# Side-chain substitutions at a minibinder–oxidoreductase interface

The starting design was an 87-residue minibinder that rested two helices against the β-strands of its target, an oxidoreductase. All structures and binding effects described here were predicted computationally, and none was measured.

Target sequence: MTPPTPSSPPTPSSPLTPSNPLTPSRTRRPPCTLLRHEHRVVGTYVHRPELPGTVAPRPYLHPVRTLGGVTVTGLRPAEDPARLGASMAIPEVAGWNFRGGPGRRDHHGGQRHLSWLLRDPDGFVEELSWTAGGRQLLLERRTVAVRSLGTECWALDFTSALTNVTGEEIALGGAGRAGGFFWRVPRRPEPAHVFSADGEGEAAVHGRPADWLALTTDDWTLVFVGATGDTRADPWWVRTGDHPGVGSALTWQHPLPIAPADTVTRRIVTAIADTRLSLHTAARLAAQLSDRGAAV

Starting binder sequence: MVTLSRNPDDPLAAVRILHEAEPDPDARGRIRLAADGDVVLTARELIDVMRRVTGKPRLTAMEMLLFLFDHPDRIMEAVEEYDRRRR

Predicted complex (target, then binder):
């Protein structure tokens, strides 16, 4: 039996030219940005998805693919339709749920696209609002870039800068549910393997900080790297079973207060390879992405 | 005109101006960039400085932005040196 692979989200409408500009396309497809490594599409960013409020609607990356075309993100499995590819999800922002799913209370917020500050084939800078109860709580500047790592892999460079725009102190998280950057992968019949800079296996990695971790299968490897000191200090959230995934949890057990007008920034760089990688190779990629700078 | 300074928001503004000037930086990119008001560069001059520092003959807007995020002091130092030499 082939392992289930989630279908890709609808692509933007085909390049067919409508014959009447007053008549919209026949298919409803959310707008998206295609991310390219050289000339190959390796990622799709959906910035205005049509989602029910119970999943805390938010922009997401899906599908994201290896250079060999293997999809490494999962979207809306039936058992947990709030799992949305690679995206930011925080279960408590000033008391509101921006992660979706069952929670303490069904007070769900949403992330809304505001504008593109830069938008190119190899990446973008986006401004978003985090809005709940008719009020904007956060302004986010989100930077996503495609980086080349030679001929066999590439990296997705994701930065979230969250600014408190309420005029009063707010708190993120605190209630035992991880919040931050999440990467949901497709369902698998066999568990993925996980190892980090500091240990091997889900029990050794989950809930702990590490400079990097790798989630690997026979078909692909993802190496998640905390690109800044603040990001490396956050614990990793890891699942290797039926619904595998990784989270960089900027908040989890303890609330993270943000003073008025202050900004919290996190940067996760993910190397994406077509094959199972050894610990040695994953560590080399992680070092390259953590220390990447101009050679000159 | 965009000011290039040690303020981290200035790199995005500078990159956006350079991005708009990329097809013809001399014709469209007669843009004066000043670090704290001290240095004014055209888009071509800033692109040339960045190419020299990075060693890359071509840079995308995202590559420039990420380099400025990762190594702001290197670019500011190179701009100051360029300005010193041309005076």
């Amino acid at each position: 039996m082939t392992p289930p692979t989630p279908s890709s989200p609808p692509t933007p409408s085909s390049p067919l030219t409508p014959s009447n500009p007053l008549t919209p396309s026949r298919t409803r497809r959310p707008p998206c940005t295609l991310l390219r490594h050289e000339h190959r599409v390796v990622g799709t960013y959906v910035h205005r998805p049509e989602l029910p409020g119970t999943v805390a609607p938010r922009p997401y990356l899906h599908p994201v693919r290896t250079l060999g075309g293997v999809t490494v993100t999962g979207l809306r499995p039936a058992e947990d339709p709030a799992r949305l590819g690679a995206s930011m999800a925080i279960p408590e922002v000033a008391g509101w749920n921006f992660r979706g799913g069952p929670g303490r209370r069904d007070h769900h917020g949403g992330q809304r696209h505001l504008s593109w500050l830069l938008r190119d084939p190899d990446g973008f800078v986006e401004e978003l609002s985090w809005t709940a109860g008719g009020r904007q709580l956060l302004l986010e500047r989100r930077t996503v870039a495609v980086r080349s790592l030679g001929t066999e892999c590439w990296a997705l460079d994701f930065t979230s800068a969250l600014t408190n725009v309420t005029g009063e102190e707010i708190a993120l998280g605190g209630a035992g549910r991880a919040g931050g950057f999440f990467w949901r992968v497709p369902r698998r019949p066999e568990p993925a393997h996980v190892f980090s800079a500091d240990g091997e296996g889900e029990a050794a990695v989950h809930g702990r900080p590490a400079d990097w971790l790798a989630l690997t299968t026979d078909d692909w490897t993802l190496v998640f790297v905390g690109a800044t000191g603040d990001t490396r200090a956050d614990p990793w959230w890891v699942r290797t079973g039926d619904h595998p995934g990784v989270g960089s949890a900027l908040t989890w057990q303890h609330p993270l207060p943000i003073a008025p007008a202050d900004t919290v920034t996190r940067r996760i760089v993910t190397a994406i390879a077509d094959t199972r990688l050894s610990l040695h190779t994953a560590a080399r990629l992680a070092a390259q992405l953590s220390d990447r700078g101009a050679a000159v | 005109m965009v000011t290039l300074s040690r303020n981290p928001d200035d790199p995005l503004a500078a990159v956006r101006i350079l991005h708009e000037a990329e097809p013809d930086p001399d014709a469209r990119g007669r843009i004066r960039l000043a670090a704290d008001g001290d240095v004014v560069l055209t888009a071509r001059e800033l692109i040339d400085v960045m190419r020299r520092v990075t060693g890359k003959p071509r840079l995308t807007a995202m590559e420039m932005l990420l380099f400025l995020f990762d190594h702001p002091d290197r670019i500011m130092e190179a701009v100051e040196e360029y300005d010193r030499r041309r005076r």

On binder helix 1, D9 formed a salt bridge with target R141, L12 lay against target L117, V125 and R141, and R16 and H19 hydrogen-bonded to the target's L117 backbone and D120, respectively. Binder loop residue T60 hydrogen-bonded to target D122. Along helix 4, A61 met target L118, M62 covered target D122, G123, F124 and A145, L66 rested on target A145 and R147, and D70 paired with target R267.

Each variant was compared with its parent, the best design up to that point. Substitutions always refer to the binder.

## Helices 1 and 4 on the target strands

R16Q/R52E/F69W outperformed the starting design in silico and became the parent. Binder Q16 kept the hydrogen bond to the target L117 backbone, while position 52 remained outside the interface. On helix 4, W69 reached target T159, whereas phenylalanine had made no lasting contact. The larger ring plausibly added buried surface, although its effect was not isolated.

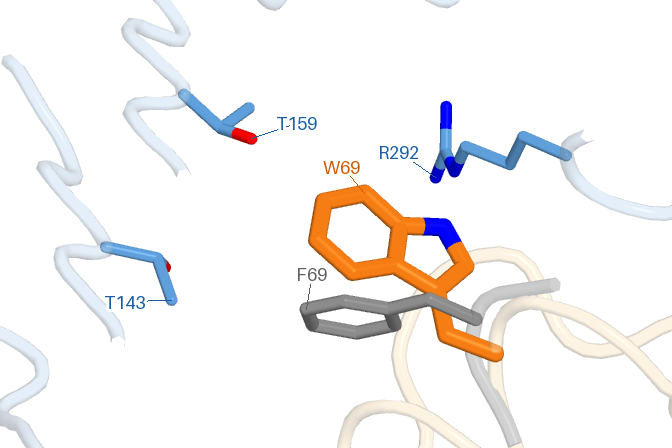
F69W beside target T143, T159 and R292, with the old side chain gray, the new one orange and target residues blue. Throughout, dashed lines are the polar contacts of just the one model drawn; the discussion ignores those that don't recur across predictions.

A61E/E63P/L66I came out far behind in the prediction, with no reliable placement on the target. In the parent, A61 contacted target L118, L66 contacted target R147, and E63 sat near the like-charged target D122. Any relief of that repulsion may have been outweighed by placing proline in helix 4 or a charge beside leucine.

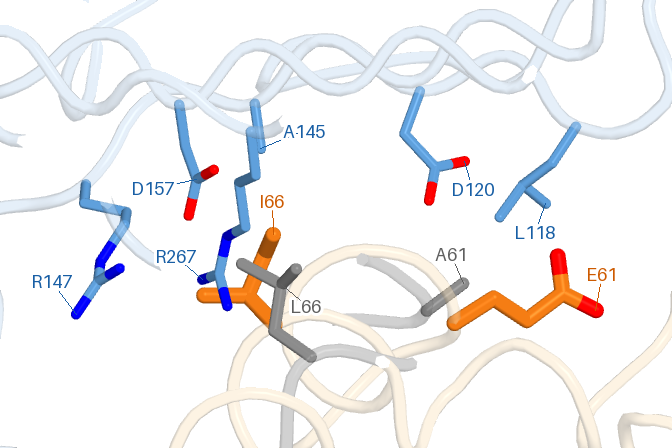
L66I and A61E with target L118, D120, A145 and R147.

Q16W/L66N was computed to be strongly unfavorable, and its binding geometry was uncertain. A bulky ring replaced the glutamine bonded to the target L117 backbone, and a polar amide replaced the leucine lying against target R147. Either could have disturbed the fit.

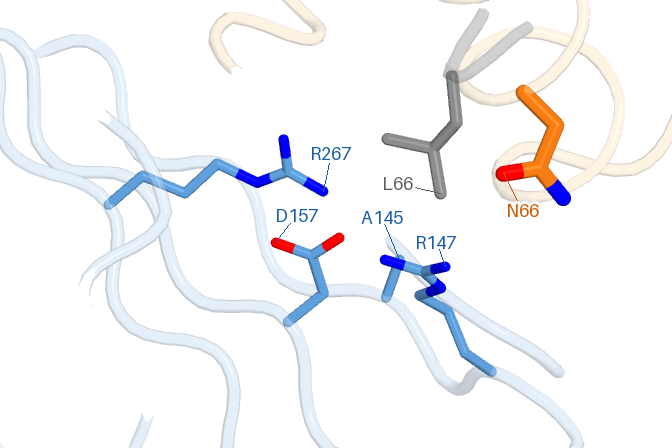
L66N near target A145, R147, D157 and R267.

T60K/L66N/D73V also underperformed by a wide margin, again without a dependable model of the complex. Binder D73 had no stable target contact, so suspicion fell on the loss of T60, bonded to target D122, and of L66, whose side chain probably suited the hydrocarbon stem of target R147.

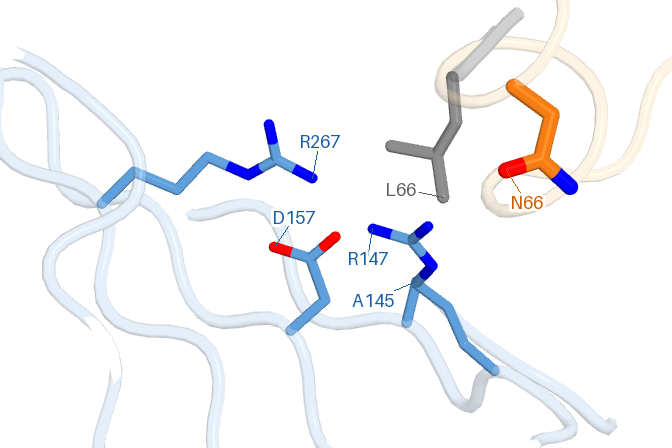
L66N shown with target A145, R147 and D157.

## Around target D120, T143 and R267

The prediction placed H19K/M62Y far behind the parent. Binder K19 formed a salt bridge with target D120 but lacked histidine's packing against target L118. Y62 hydrogen-bonded to the target backbone at L118 and G123, while the contacts of M62 with target T143 and of A61 with target L118 disappeared. The new polar bonds may not have repaid the disturbed packing.

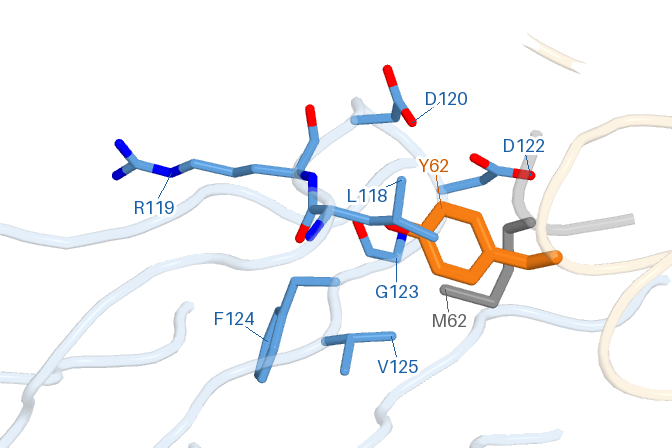
M62Y among target L118, D120, D122, G123 and F124.

H19Y/D70Q underperformed in silico. Tyrosine still lay against target L118 but lost the hydrogen bond to target D120, and neutral glutamine gave up the salt bridge to target R267. Binder W69 gained contact with that arginine, apparently too little compensation.

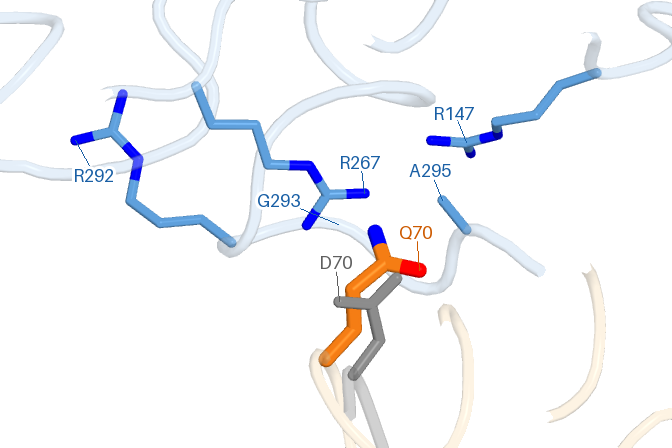
D70Q near target R147, R267 and R292.

L65V/E77L was computed to be unfavorable. Binder L65 had grazed target L118, V125 and T143, of which the shorter valine reached only L118, and position 77 stayed off the interface. Binder M62 and H71 gained contacts with target L118 and R292, respectively, so the contacts did not clearly explain the decline.

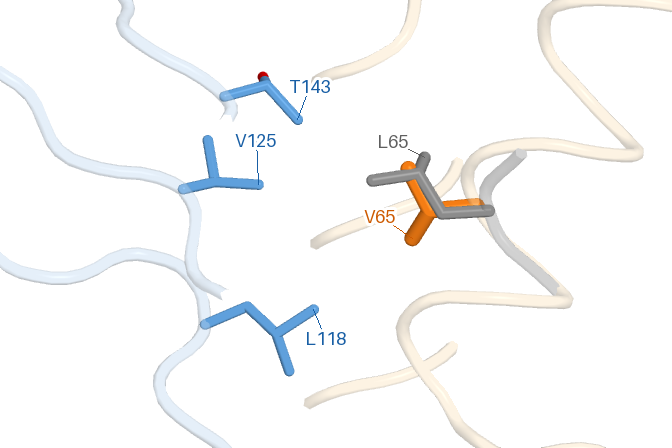
L65V facing target L118, V125 and T143.

L12K/L66Y/R74M fell far behind in the prediction and could not be positioned reliably. Lysine brought a charge to the site where L12 had met target L117, V125 and the positive R141, while tyrosine added bulk against target R147. Both were likelier causes than the change at binder R74, which had no persistent target partner.

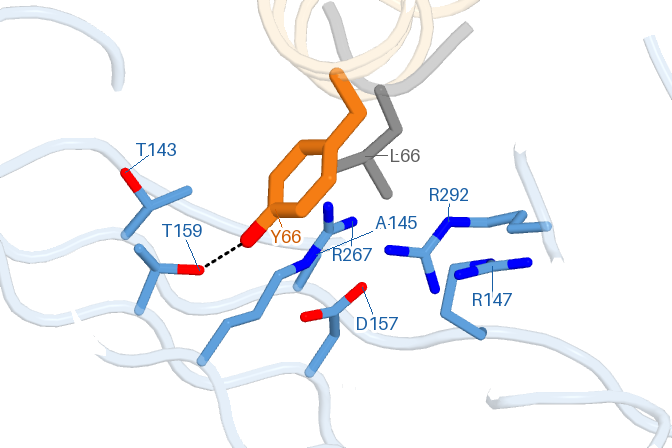
L66Y with target A145, R147, D157 and T159.

Q16F/L65Y underperformed the parent in silico. Binder F16 lay against target L117 but could not supply glutamine's hydrogen bond to its backbone. Y65 made firmer contact with target V125 and T143 and hydrogen-bonded to the latter. The lost backbone bond, or the cost of accommodating tyrosine, may have outweighed these gains.

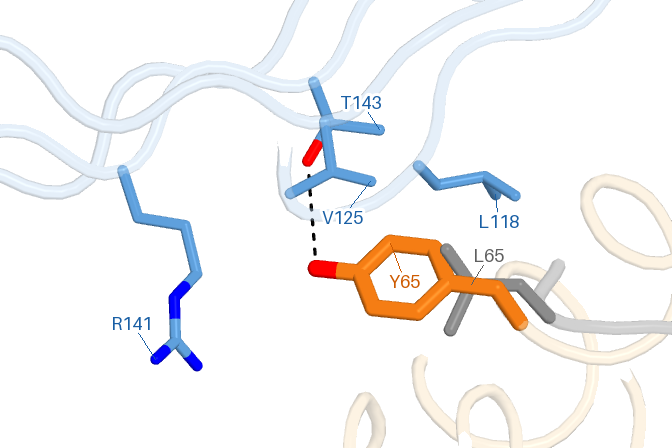
L65Y beside target L118, V125, R141 and T143.

For T60K/L66Y/W69V, the computed effect was strongly unfavorable, and no trustworthy arrangement emerged. The variant replaced the side chains engaging target D122, R147 and T159 all at once, so responsibility could not be apportioned.

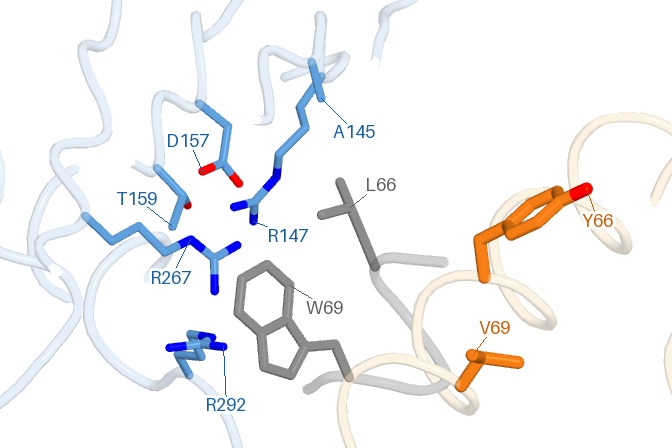
L66Y and W69V, overlaid on the parent's pose, with target R147, T159 and R267.

M62W/D70W likewise came out far behind in the prediction, leaving the binding mode unresolved. One rigid indole replaced the flexible methionine beside target G123 and F124, and another removed the charge that paired with target R267. Crowding and the lost salt bridge were both plausible causes.

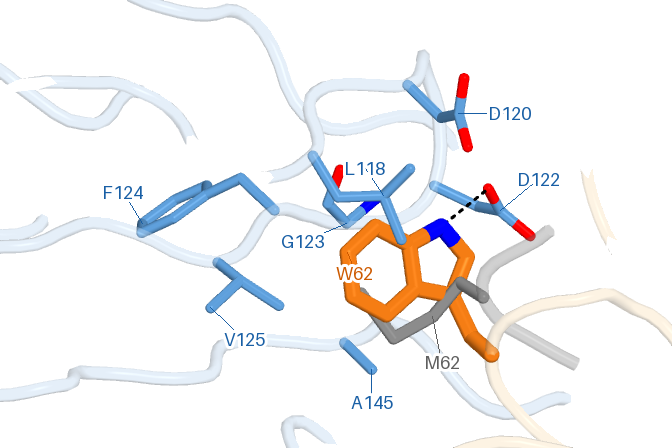
M62W near target L118, D122, G123 and F124.

## The binder periphery and the target's C-terminal tail

L33I outperformed the parent in silico and was carried forward. Neither leucine nor isoleucine at this strand 1 position made sustained contact with the target. Because β-branched residues favor strands, the benefit may have arisen within the binder's own fold.

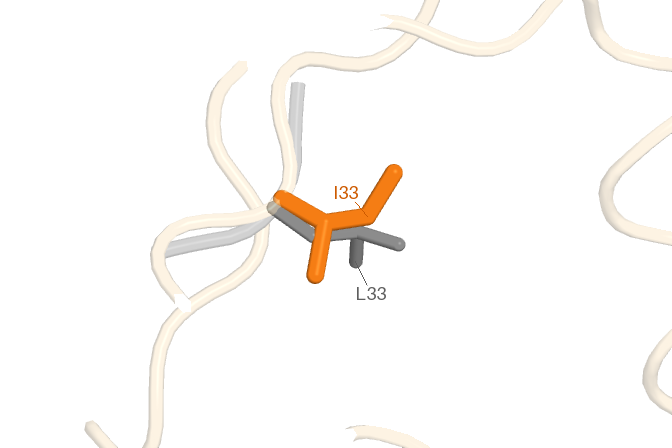
L33I, with no target residue close enough to be drawn.

P11I/H71Y was computed to be favorable, and both substitutions were retained. Binder H71 had only brushed target A295 and V296, whereas Y71 hydrogen-bonded to the target D291 backbone and lay against target R292. Position 11 stayed off the interface, but binder D9 regained its salt bridge to target R141, and Q16 and W69 gained packing against target L118 and R267, respectively. Tyrosine's longer reach may have helped, as may removing proline from helix 1.

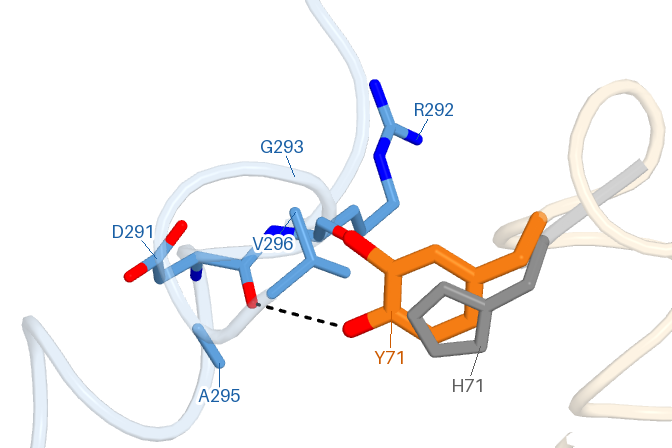
H71Y beside target D291, R292, A295 and V296.

E22L/G29D/D38G came out ahead in the prediction and became the parent. None of these positions engaged the target steadily before or after. Elsewhere, binder H19 gained packing against target D120, binder M62 replaced A61 against target L118, and binder D70 lost contact with target R292. The benefit was presumably indirect.

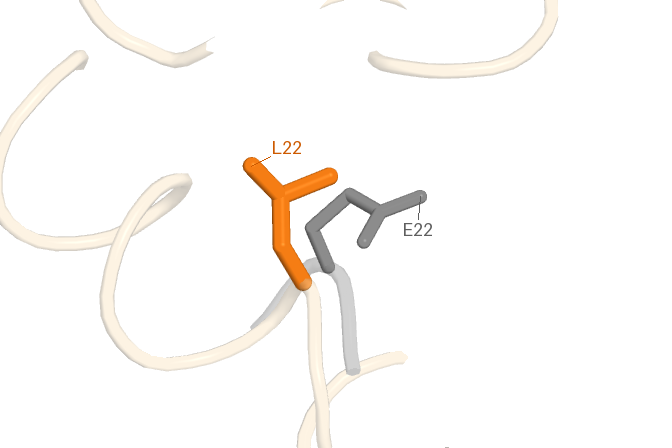
E22L, with no target residue near enough to appear.

## Contacts with target R141 and the D122 loop

D9S/L65I/P72T underperformed in silico. Serine reduced the salt bridge with target R141 to a hydrogen bond, I65 no longer reached target T143, and position 72 remained uninvolved. Although binder A61 and M62 gained contacts, L12, Q16 and H19 each lost some packing, suggesting a less well seated helix 1.

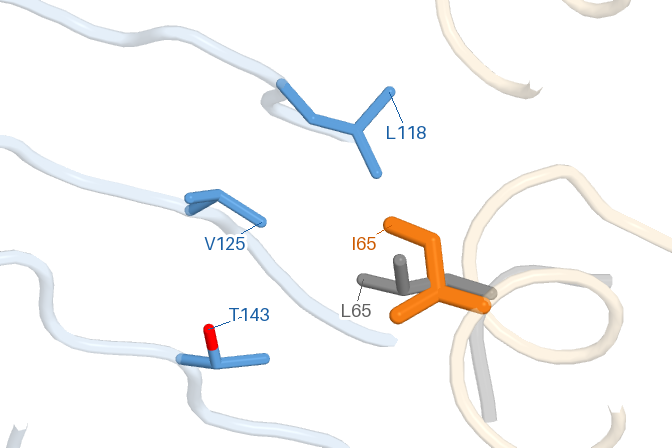
L65I facing target L118, V125 and T143.

T60I/Y71H was computed to be highly unfavorable, with no credible docked geometry. Isoleucine lacked the hydroxyl with which threonine could bond to target D122. Binder Y71 only skimmed target D291 in this parent, and earlier parents had tolerated histidine, making T60I the likelier cause.

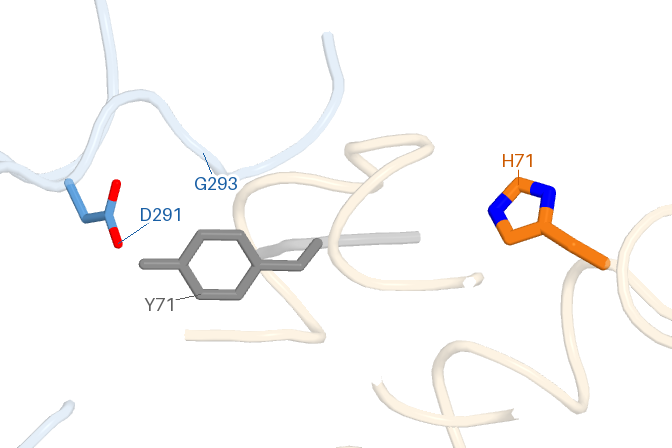
Y71H, overlaid on the parent's pose, with target D291 and G293.

M62Y/Y71L came out far behind in the prediction. Binder Y62 hydrogen-bonded extensively to the target backbone around L118 and G123, but methionine's contact with target D122 was lost. Binder L71 made no lasting contact, and W69 left target T159. Tyrosine at position 62 may again have displaced helix 4.

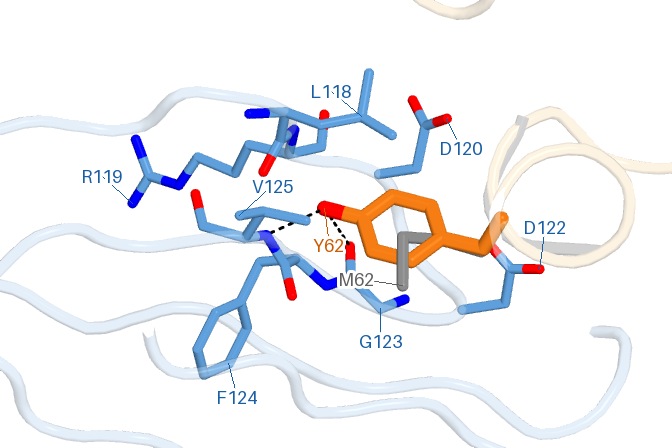
M62Y among target L118, R119, G123, F124 and V125.

## The interface as a whole

The best design carried P11I/R16Q/E22L/G29D/L33I/D38G/R52E/F69W/H71Y. It far outperformed the starting design in silico, and its interface was predicted with confidence.

Final binder sequence: MVTLSRNPDDILAAVQILHEALPDPDARDRIRIAADGGVVLTARELIDVMREVTGKPRLTAMEMLLFLWDYPDRIMEAVEEYDRRRR

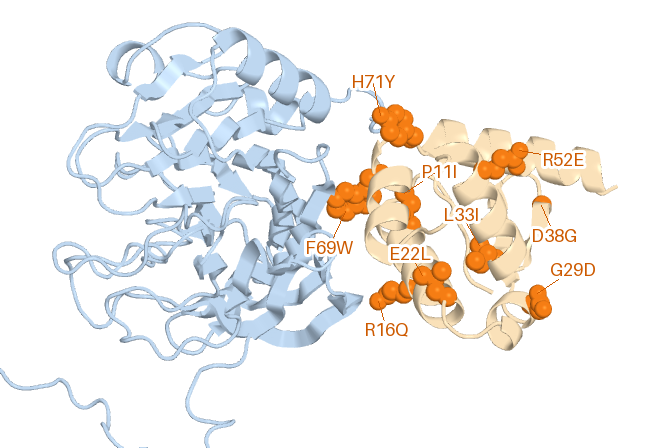
The final complex, with the target pale blue, the binder pale orange and side chains that differ from the start as orange spheres.

The predictions favored nonpolar packing across the target strands, bordered by matched polar groups. On binder helix 1, this meant an acid at position 9 for target R141, leucine at 12 for target L117, L118 and V125, and hydrogen-bonding side chains at 16 and 19 for the target's L117 backbone and D120. In the loop and helix 4, it meant threonine at 60 for target D122, flexible methionine at 62 over target G123 and F124, leucine at 66 against target A145 and R147, a large aromatic at 69 over target T143 and T159, and an acid at 70 for target R267.

The predictions disfavored variants with aromatics at binder position 62, lysine at 12, proline within helix 4, a lost salt bridge, or any tested replacement of T60, L65 or L66, although these changes always came with others. Additional hydrogen bonds did not guarantee improvement, and the favored variants preserved the central contacts while changing the rim of the interface or the supporting fold.